Designing a minibinder against a bacterial mobilization protein

An arginine on one of the target's helices, its positive charge at the end of a long, flexible side chain, faces both helices of the starting binder. The target is a mobilization protein from an uncultured bacterium, possibly a single domain of it, and the binder has 87 residues. All structures and changes in binding described here are computed, and none has been checked by measurement.

Target sequence: MERKSSINIRQGESYFFWHNSRESSTVNSIFDASKNEVDRSAKKAIELYNAELQKRAEAYTKRTGQKLQKKVIKHLSAVINLGDRHTLQDVRKIADFLEQTLDTKIVQIAVHKDEGHVDENGVKHINYHAHLEFLGLDSKGYSIRRKLNRKYLQNLQTQVAKILGMRRGEKGSKKKRIEAHTYKKIARRIEIEKKEKKKH

Starting binder: MEPAYSVEIEETDGGRRRTYSFETDDEAELDAFMDAFADVLEELDEAGSDDRSYRMRYRGPDDSLTTEHRSLDEFKIEFLTFYASVR

Here is the predicted structure of the unmutated complex.
């Protein structure tokens, strides 16, 4: 019953804009969607995304003299679990934190209250969550994925919990040394792979 | 009798496949393995471009996660944010 906050980030996909606004078929939407919130339609979000992407890609080319590589992650997506009383304004605070710390632009925010399941006793269990869609390049055209390191992500989890007034996911784990040969196998493999790459 | 935690990471490189598997009942051992693999991913990313793809299958007492096959860049983001979310 007690929900812990979390934010998870991955590469975004273009169909997310339509799913987030419920402007396309969404099989997971099994409850009343009237309490959902979205800051802008898929079309407006895509227009803003494309405009921001163009500016940041041009900044990359101005800085480097090269076209933006096709394989660069251009679109990032976050999913945030919420409590039942959270609103789009609560998520906007998280969006502002991401814009400030990553130099990104949030192009769509959605709060979903229409997903979940019904248990064997007929009780609804609603999965309250939010989506944030944002640029994978900063204002100077640097890749944002390179800013998403362990230290940043740990702090992000803490800040999201603080903003939402929720407990952070706390594992009671006390780190122990893994068996030395397992760690050595991983480390040795890295060294072999680095040598093989340098030869080619 | 299954261990409490199971992590399987599949790496595919030009048709070659390698699997890293780790199972434990101990959260601290799980954390140590996840940190070790995060070090691997960060070192590979620092070394430059990588044509490999990765997939993780994780099972714990209260959660599970299976990712799609992802490039190193994409997988690193998913791996690190998932790890941060369960700590």
């Amino acid at each position: 019953m007690e929900r812990k906050s979390s934010i998870n980030i991955r590469q975004g996909e273009s169909y997310f804009f339509w799913h987030n606004s419920r402007e396309s078929s969404t099989v997971n939407s099994i409850f009343d969607a009237s309490k959902n919130e979205v800051d802008r339609s898929a079309k407006k979000a895509i227009e803003l995304y494309n405009a921001e992407l163009q500016k940041r890609a041009e900044a990359y080319t101005k800085r480097t003299g090269q076209k933006l590589q096709k394989k660069v992650i251009k679109h990032l997506s976050a999913v945030i679990n919420l409590g039942d009383r959270h609103t789009l304004q609560d998520v906007r605070k998280i969006a502002d934190f991401l814009e400030q710390t990553l130099d990104t632009k949030i192009v769509q925010i959605a709060v979903h209250k229409d997903e979940g399941h019904v248990d064997e006793n007929g009780v609804k269990h609603i999965n309250y969550h939010a989506h944030l869609e944002f640029l994978g390049l900063d204002s100077k055209g640097y890749s944002i994925r390179r800013k998403l390191n362990r230290k940043y992500l740990q702090n992000l989890q803490t800040q999201v919990a603080k903003i939402l007034g929720m407990r952070r996911g706390e594992k009671g784990s006390k780190k122990k040394r893994i068996e030395a040969h397992t760690y050595k196998k991983i480390a040795r493999r890295i060294e072999i792979e680095k040598k093989e790459k340098k030869k080619h | 009798m299954e261990p409490a935690y199971s992590v399987e990471i599949e790496e595919t490189d030009g048709g070659r496949r390698r699997t890293y598997s780790f199972e434990t009942d101990d959260e601290a051992e799980l954390d140590a393995f996840m940190d070790a693999f995060a070090d691997v991913l960060e070192e590979l990313d620092e070394a430059g471009s990588d044509d490999r793809s990765y997939r993780m299958r994780y099972r714990g007492p209260d959660d599970s996660l299976t990712t799609e096959h992802r490039s190193l860049d994409e997988f690193k983001i998913e791996f690190l944010t998932f790890y941060a979310s369960v700590r």

That arginine is target Arg150. Each variant is made from, and compared with, the working design, meaning the best one so far.

1. The binder's terminal Arg87 makes a backbone hydrogen bond with target Lys171 and lies near target Lys175. What does Arg87Gln do? The modelled interface improves, and the substitution is kept. Gln87 bonds backbone to backbone with target Gly169 and packs against Lys171. Removing a positive charge beside lysines probably relieves repulsion.

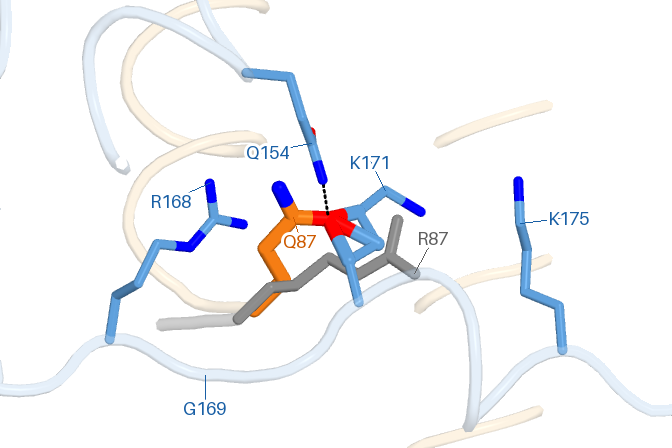
Arg87Gln near target Gly169, Lys171 and Lys175, with the old side chain gray, the new one orange and target residues blue. Each close-up shows one of several predicted models, with close polar atoms joined by dashes; the discussion ignores those that don't recur across predictions.

2. Ala84, in the binder's second helix, rests against target Leu153 and Gln157. How does Ala84Phe fare? Predicted binding is sharply reduced. The ring keeps those neighbors and reaches target Arg150, Gln154 and Gly172, but binder Ala38 loses its contact with Arg150. The bulk may disturb how the helices sit, despite touching more of the target.

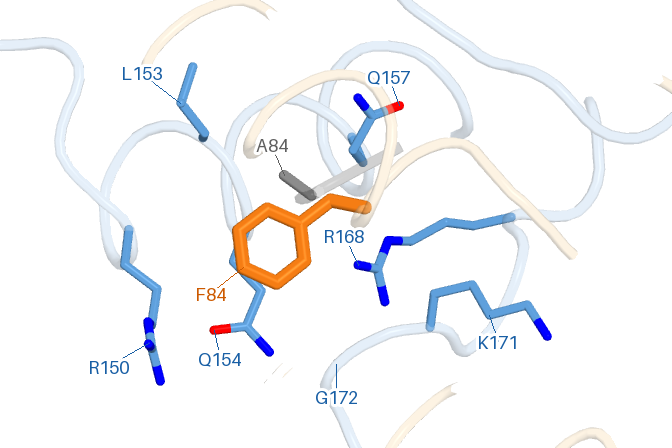
Ala84Phe with target Arg150, Leu153, Gln154, Gln157 and Gly172.

3. In the same helix, Leu80 lies against target Arg150. What follows from Leu80Asn? The modelled interface deteriorates badly, and the binder cannot be placed reliably. Leucine probably covers the hydrocarbon stem of the arginine in a way that a short, polar amide cannot.

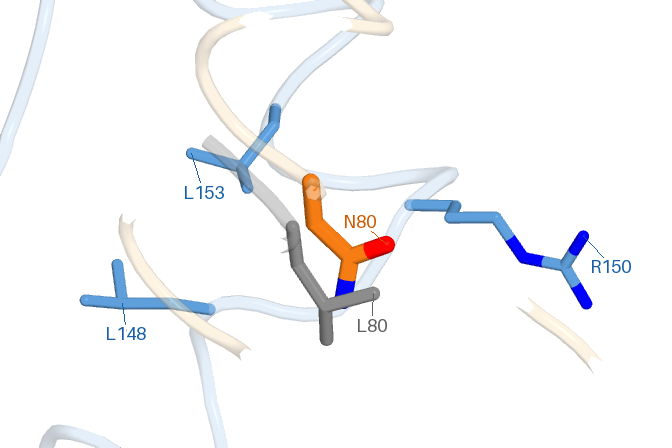
Leu80Asn with target Leu148, Arg150 and Leu153.

4. Glu42, in the binder's first helix, forms a salt bridge with target Arg150. Does Glu42Tyr help or hurt? It is expected to hurt considerably, and no dependable arrangement of the complex emerges. Both the lost charge and the added ring could be responsible.

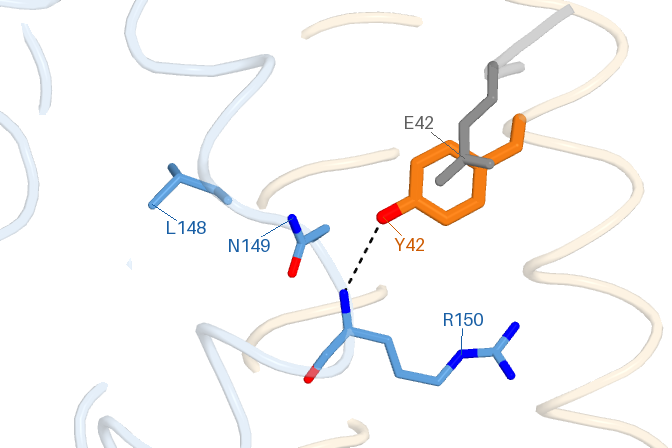
Glu42Tyr with target Leu148, Asn149 and Arg150.

5. What if Glu42Arg replaces that same partner of target Arg150? Predicted binding is again greatly reduced, with the binder's position left uncertain. A long, positive side chain probably repels the arginine that glutamate attracted.

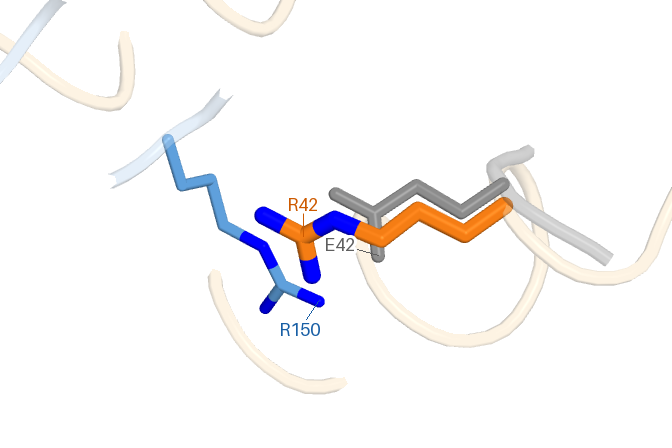
Glu42Arg beside target Arg150, with the variant laid onto the earlier design's pose.

6. Binder Glu42 pairs with target Arg150, Asp50 has no steady partner, and Gln87 meets target Gly169 and Lys171. What happens when Glu42Arg, Asp50Asn and Gln87Phe come together? The modelled interface deteriorates, though less than with Glu42Arg alone. Arg42 finds no lasting contact, Asn50 grazes target Lys197, and Phe87 packs on target Ser173 while its backbone bonds to Arg168. Binder Asp39 also loses its salt bridge to Arg150. Charge reversal is a likely burden, and which companion softens it is unclear.

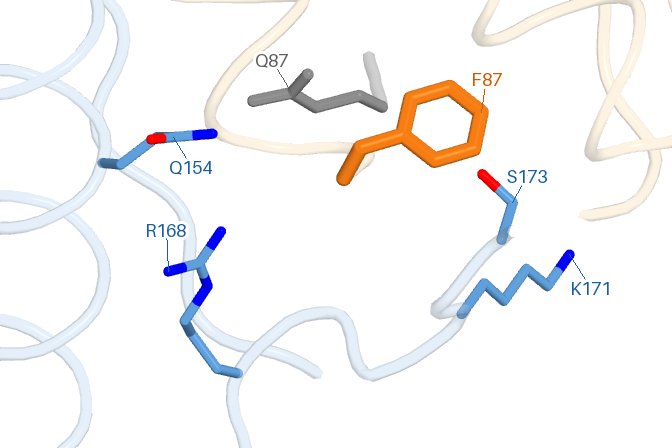
Gln87Phe with target Gln154, Arg168, Lys171 and Ser173.

7. Binder Asp45 pairs with target Arg145, while Glu78 and Leu80 lie against target Arg10 and Arg150, respectively. What is the effect of Asp45Ser, Glu78Asp and Leu80Phe? Predicted binding is much reduced, and the model settles on no convincing placement. A lost charge, a shorter reach and a bulkier side chain are all plausible causes that cannot be separated here.

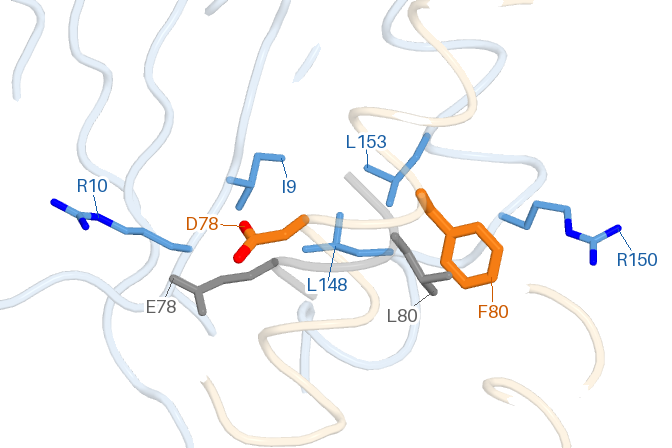
Leu80Phe and Glu78Asp with target Ile9, Arg10, Leu148, Arg150 and Leu153.

8. Binder Arg18 forms salt bridges with target Glu193 and Glu196, Asp39 pairs with target Arg150, and Arg70 sits near the like charge of target Arg10. How do Arg18Tyr, Asp39Pro and Arg70Phe perform together? They are expected to hurt severely, leaving no trustworthy pose. The set removes charge pairs and puts proline inside a helix, where it cannot donate a backbone hydrogen bond. No single substitution can be blamed.

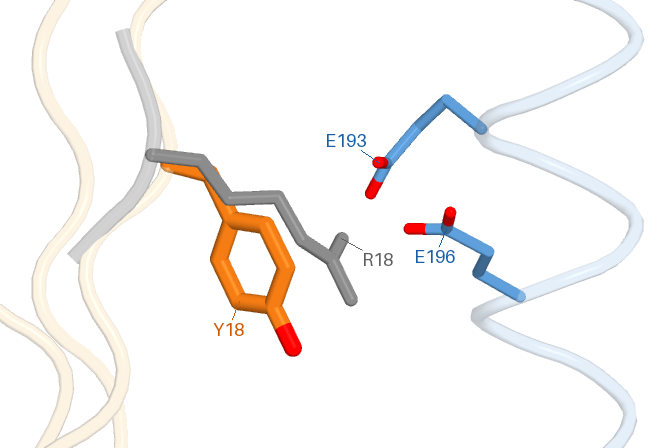
Arg18Tyr beside target Glu193 and Glu196, with the variant laid onto the earlier design's pose.

9. Phe33, in the binder's first helix, packs against target Ile186. What comes of Phe33Trp? Predicted binding is improved, and Trp33 joins the working design. It keeps the Ile186 contact, while binder Asp26, Asp35 and Ala36 gain contacts with target Lys176, Arg150 and Tyr183, respectively. The broader ring may seat the helix better on this hydrophobic surface.

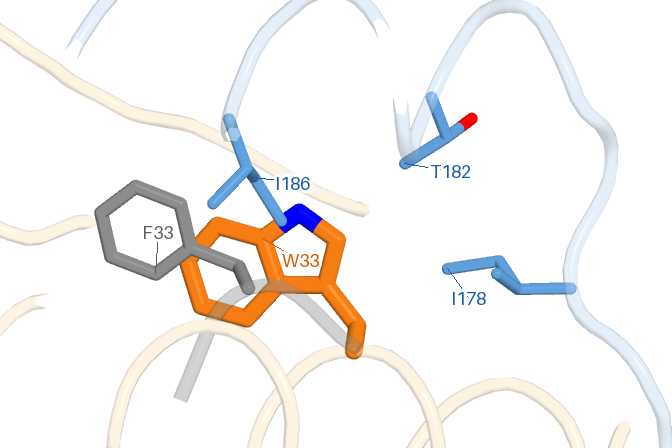
Phe33Trp with target Ile178, Thr182 and Ile186.

10. Tyr20, on the binder's second strand, lies against target Arg189 and hydrogen bonds to it. What does Tyr20Phe change? The modelled interface deteriorates. The ring still packs on Arg189, and binder Arg18 gains a salt bridge to target Glu193, but the hydrogen bond disappears with the hydroxyl. In this pose, that bond seems worth having.

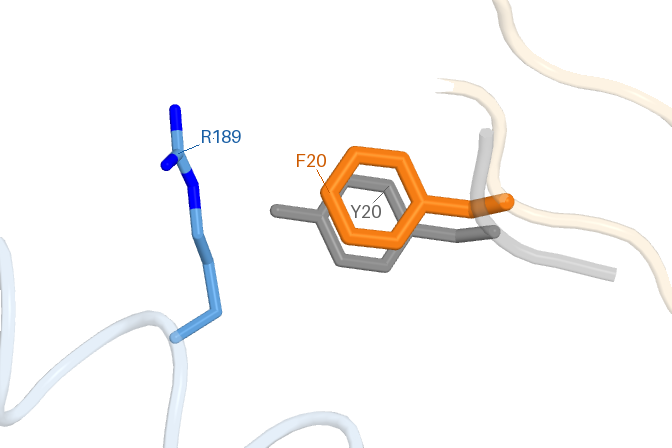
Tyr20Phe beside target Arg189.

11. Binder Ala32 touches target Ile178. How does the complex respond to Ala32Phe? Predicted binding is essentially unchanged, and alanine stays. Phe32 packs on target Tyr183, but binder Glu11 and Tyr20 lose their polar links to target Arg189, as does Asp26 to target Lys176. The gain and losses may cancel.

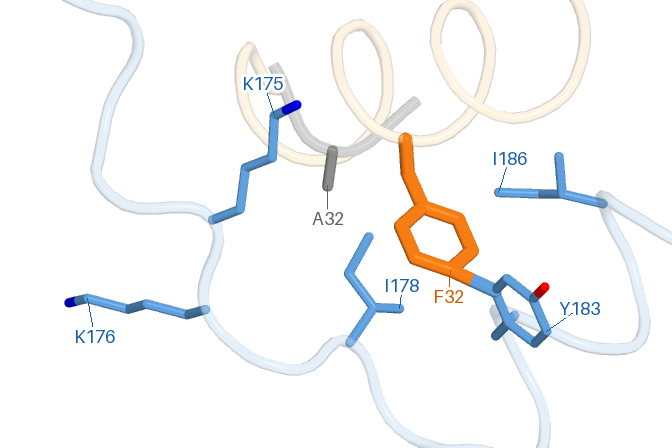
Ala32Phe with target Lys176, Ile178, Tyr183 and Ile186.

12. Binder Thr81 hydrogen bonds to the backbone of target Ile9 and packs against Ile9 and Leu153. Is Thr81Ser expected to help or hurt? It is expected to help, and is carried forward. Ser81 keeps these contacts and also touches target Asn8, although binder Tyr20 stops packing on target Arg189. Dropping the methyl group may let the hydroxyl fit more comfortably against the target's strand.

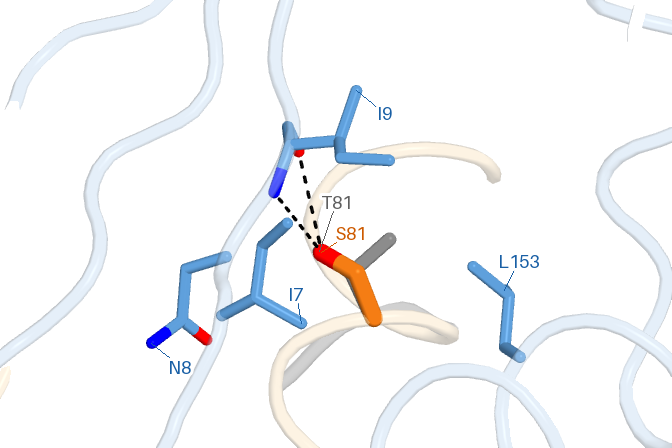
Thr81Ser with target Ile7, Asn8, Ile9 and Leu153.

13. Binder Ile77 sits among target Ile9, Arg145 and Leu148. What does its isomer do, in Ile77Leu? The modelled interface deteriorates markedly. Leu77 keeps those neighbors and adds target Arg10, yet binder Asp35 and Ala38 lose contacts with target Arg150, and Asp45 loses its salt bridge to Arg145. Moving the side chain's branch point may unsettle the neighboring helix.

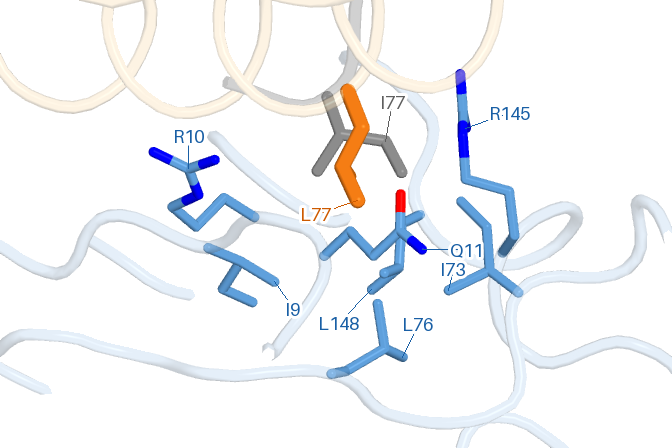
Ile77Leu with target Ile9, Arg10, Arg145 and Leu148.

14. Binder Tyr20 now only brushes target Arg189, Val40 packs on target Ile190, and Val86 has no steady contact. What do Tyr20Phe, Val40Tyr and Val86Leu do together? Predicted binding is improved, and all three are kept. The pose shifts: Phe20 lies against target Ile190, Glu193 and Lys194, Tyr40 packs on Lys194, and Leu86 grazes target Lys4 and Lys171. Binder Arg18 and Ser21 gain hydrogen bonds to Lys194 and Glu193, respectively. Tyr20Phe was unfavorable alone in an earlier design, so its effect probably depends on its surroundings, and the credit belongs to the set.

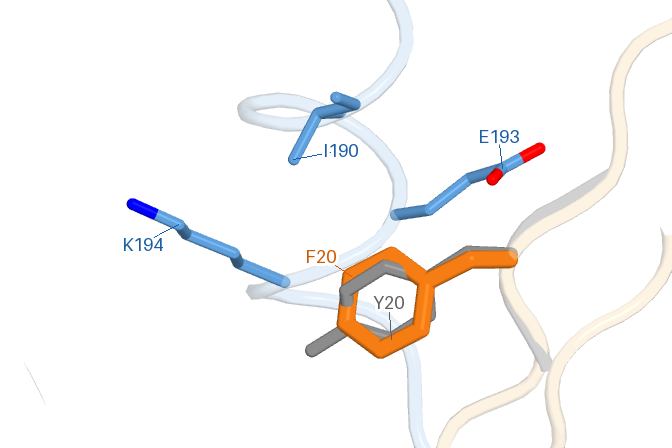
Tyr20Phe with target Ile190, Glu193 and Lys194, with the old binder laid onto the new pose.

15. Binder Thr19 and Phe82 make only glancing contact with target Glu193 and Asn8, respectively, while Glu42 pairs with target Arg150. Where do Thr19Tyr, Glu42Gln and Phe82His lead? Predicted binding is about the same, and none is adopted. Tyr19 and His82 remain marginal, and Gln42 has no steady partner. The salt bridge thus seems dispensable in this setting, suggesting that the bulk of tyrosine and the charge of arginine contributed to the earlier losses at position 42.

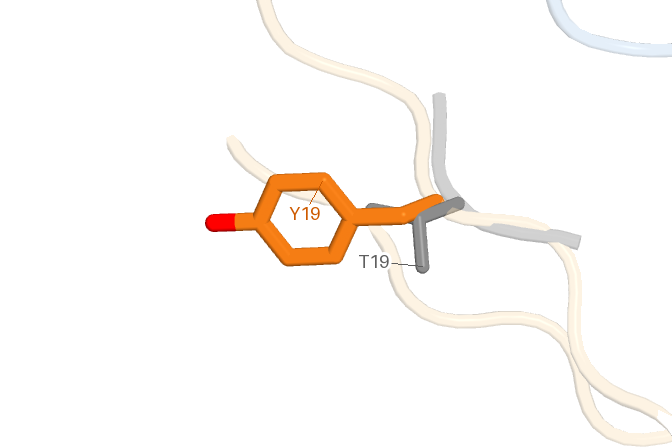
Thr19Tyr, with no target residue close enough to be drawn.

The best design is variant 14, which carries Tyr20Phe, Phe33Trp, Val40Tyr, Thr81Ser, Val86Leu and Arg87Gln. Its modelled interface is confidently placed, and its predicted binding is far better than that of the starting binder.

Final binder: MEPAYSVEIEETDGGRRRTFSFETDDEAELDAWMDAFADYLEELDEAGSDDRSYRMRYRGPDDSLTTEHRSLDEFKIEFLSFYASLQ

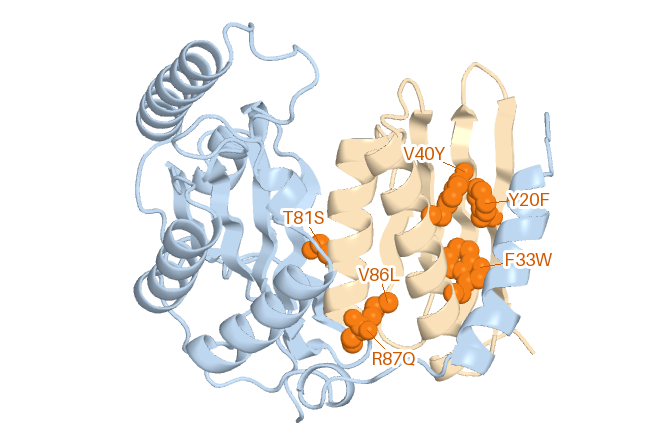
The whole final complex, with the target pale blue, the binder pale orange and side chains that differ from the start as orange spheres.

For this arginine- and lysine-rich site, the predictions favor acidic side chains combined with closely fitted hydrophobic ones. Binder Asp35, Asp39 and Glu42 meet target Arg150, with Leu80 packed against it, while Asp45 and Asp73 meet target Arg145. Along the second helix, the favored choices are isoleucine at 77, a small hydroxyl at 81 for the backbone of target Ile9, alanine at 84, and neutral glutamine at 87 just beyond. Aromatic side chains suit the target helix running from Ile186 to Lys194: tryptophan at 33, and phenylalanine at 20 when accompanied by Tyr40 and Leu86.

The predictions argue against arginine or tyrosine at binder position 42, asparagine at 80, a ring at 84 and even the modest change to leucine at 77. Proline in the first helix is also suspect, though it is tried only alongside other substitutions.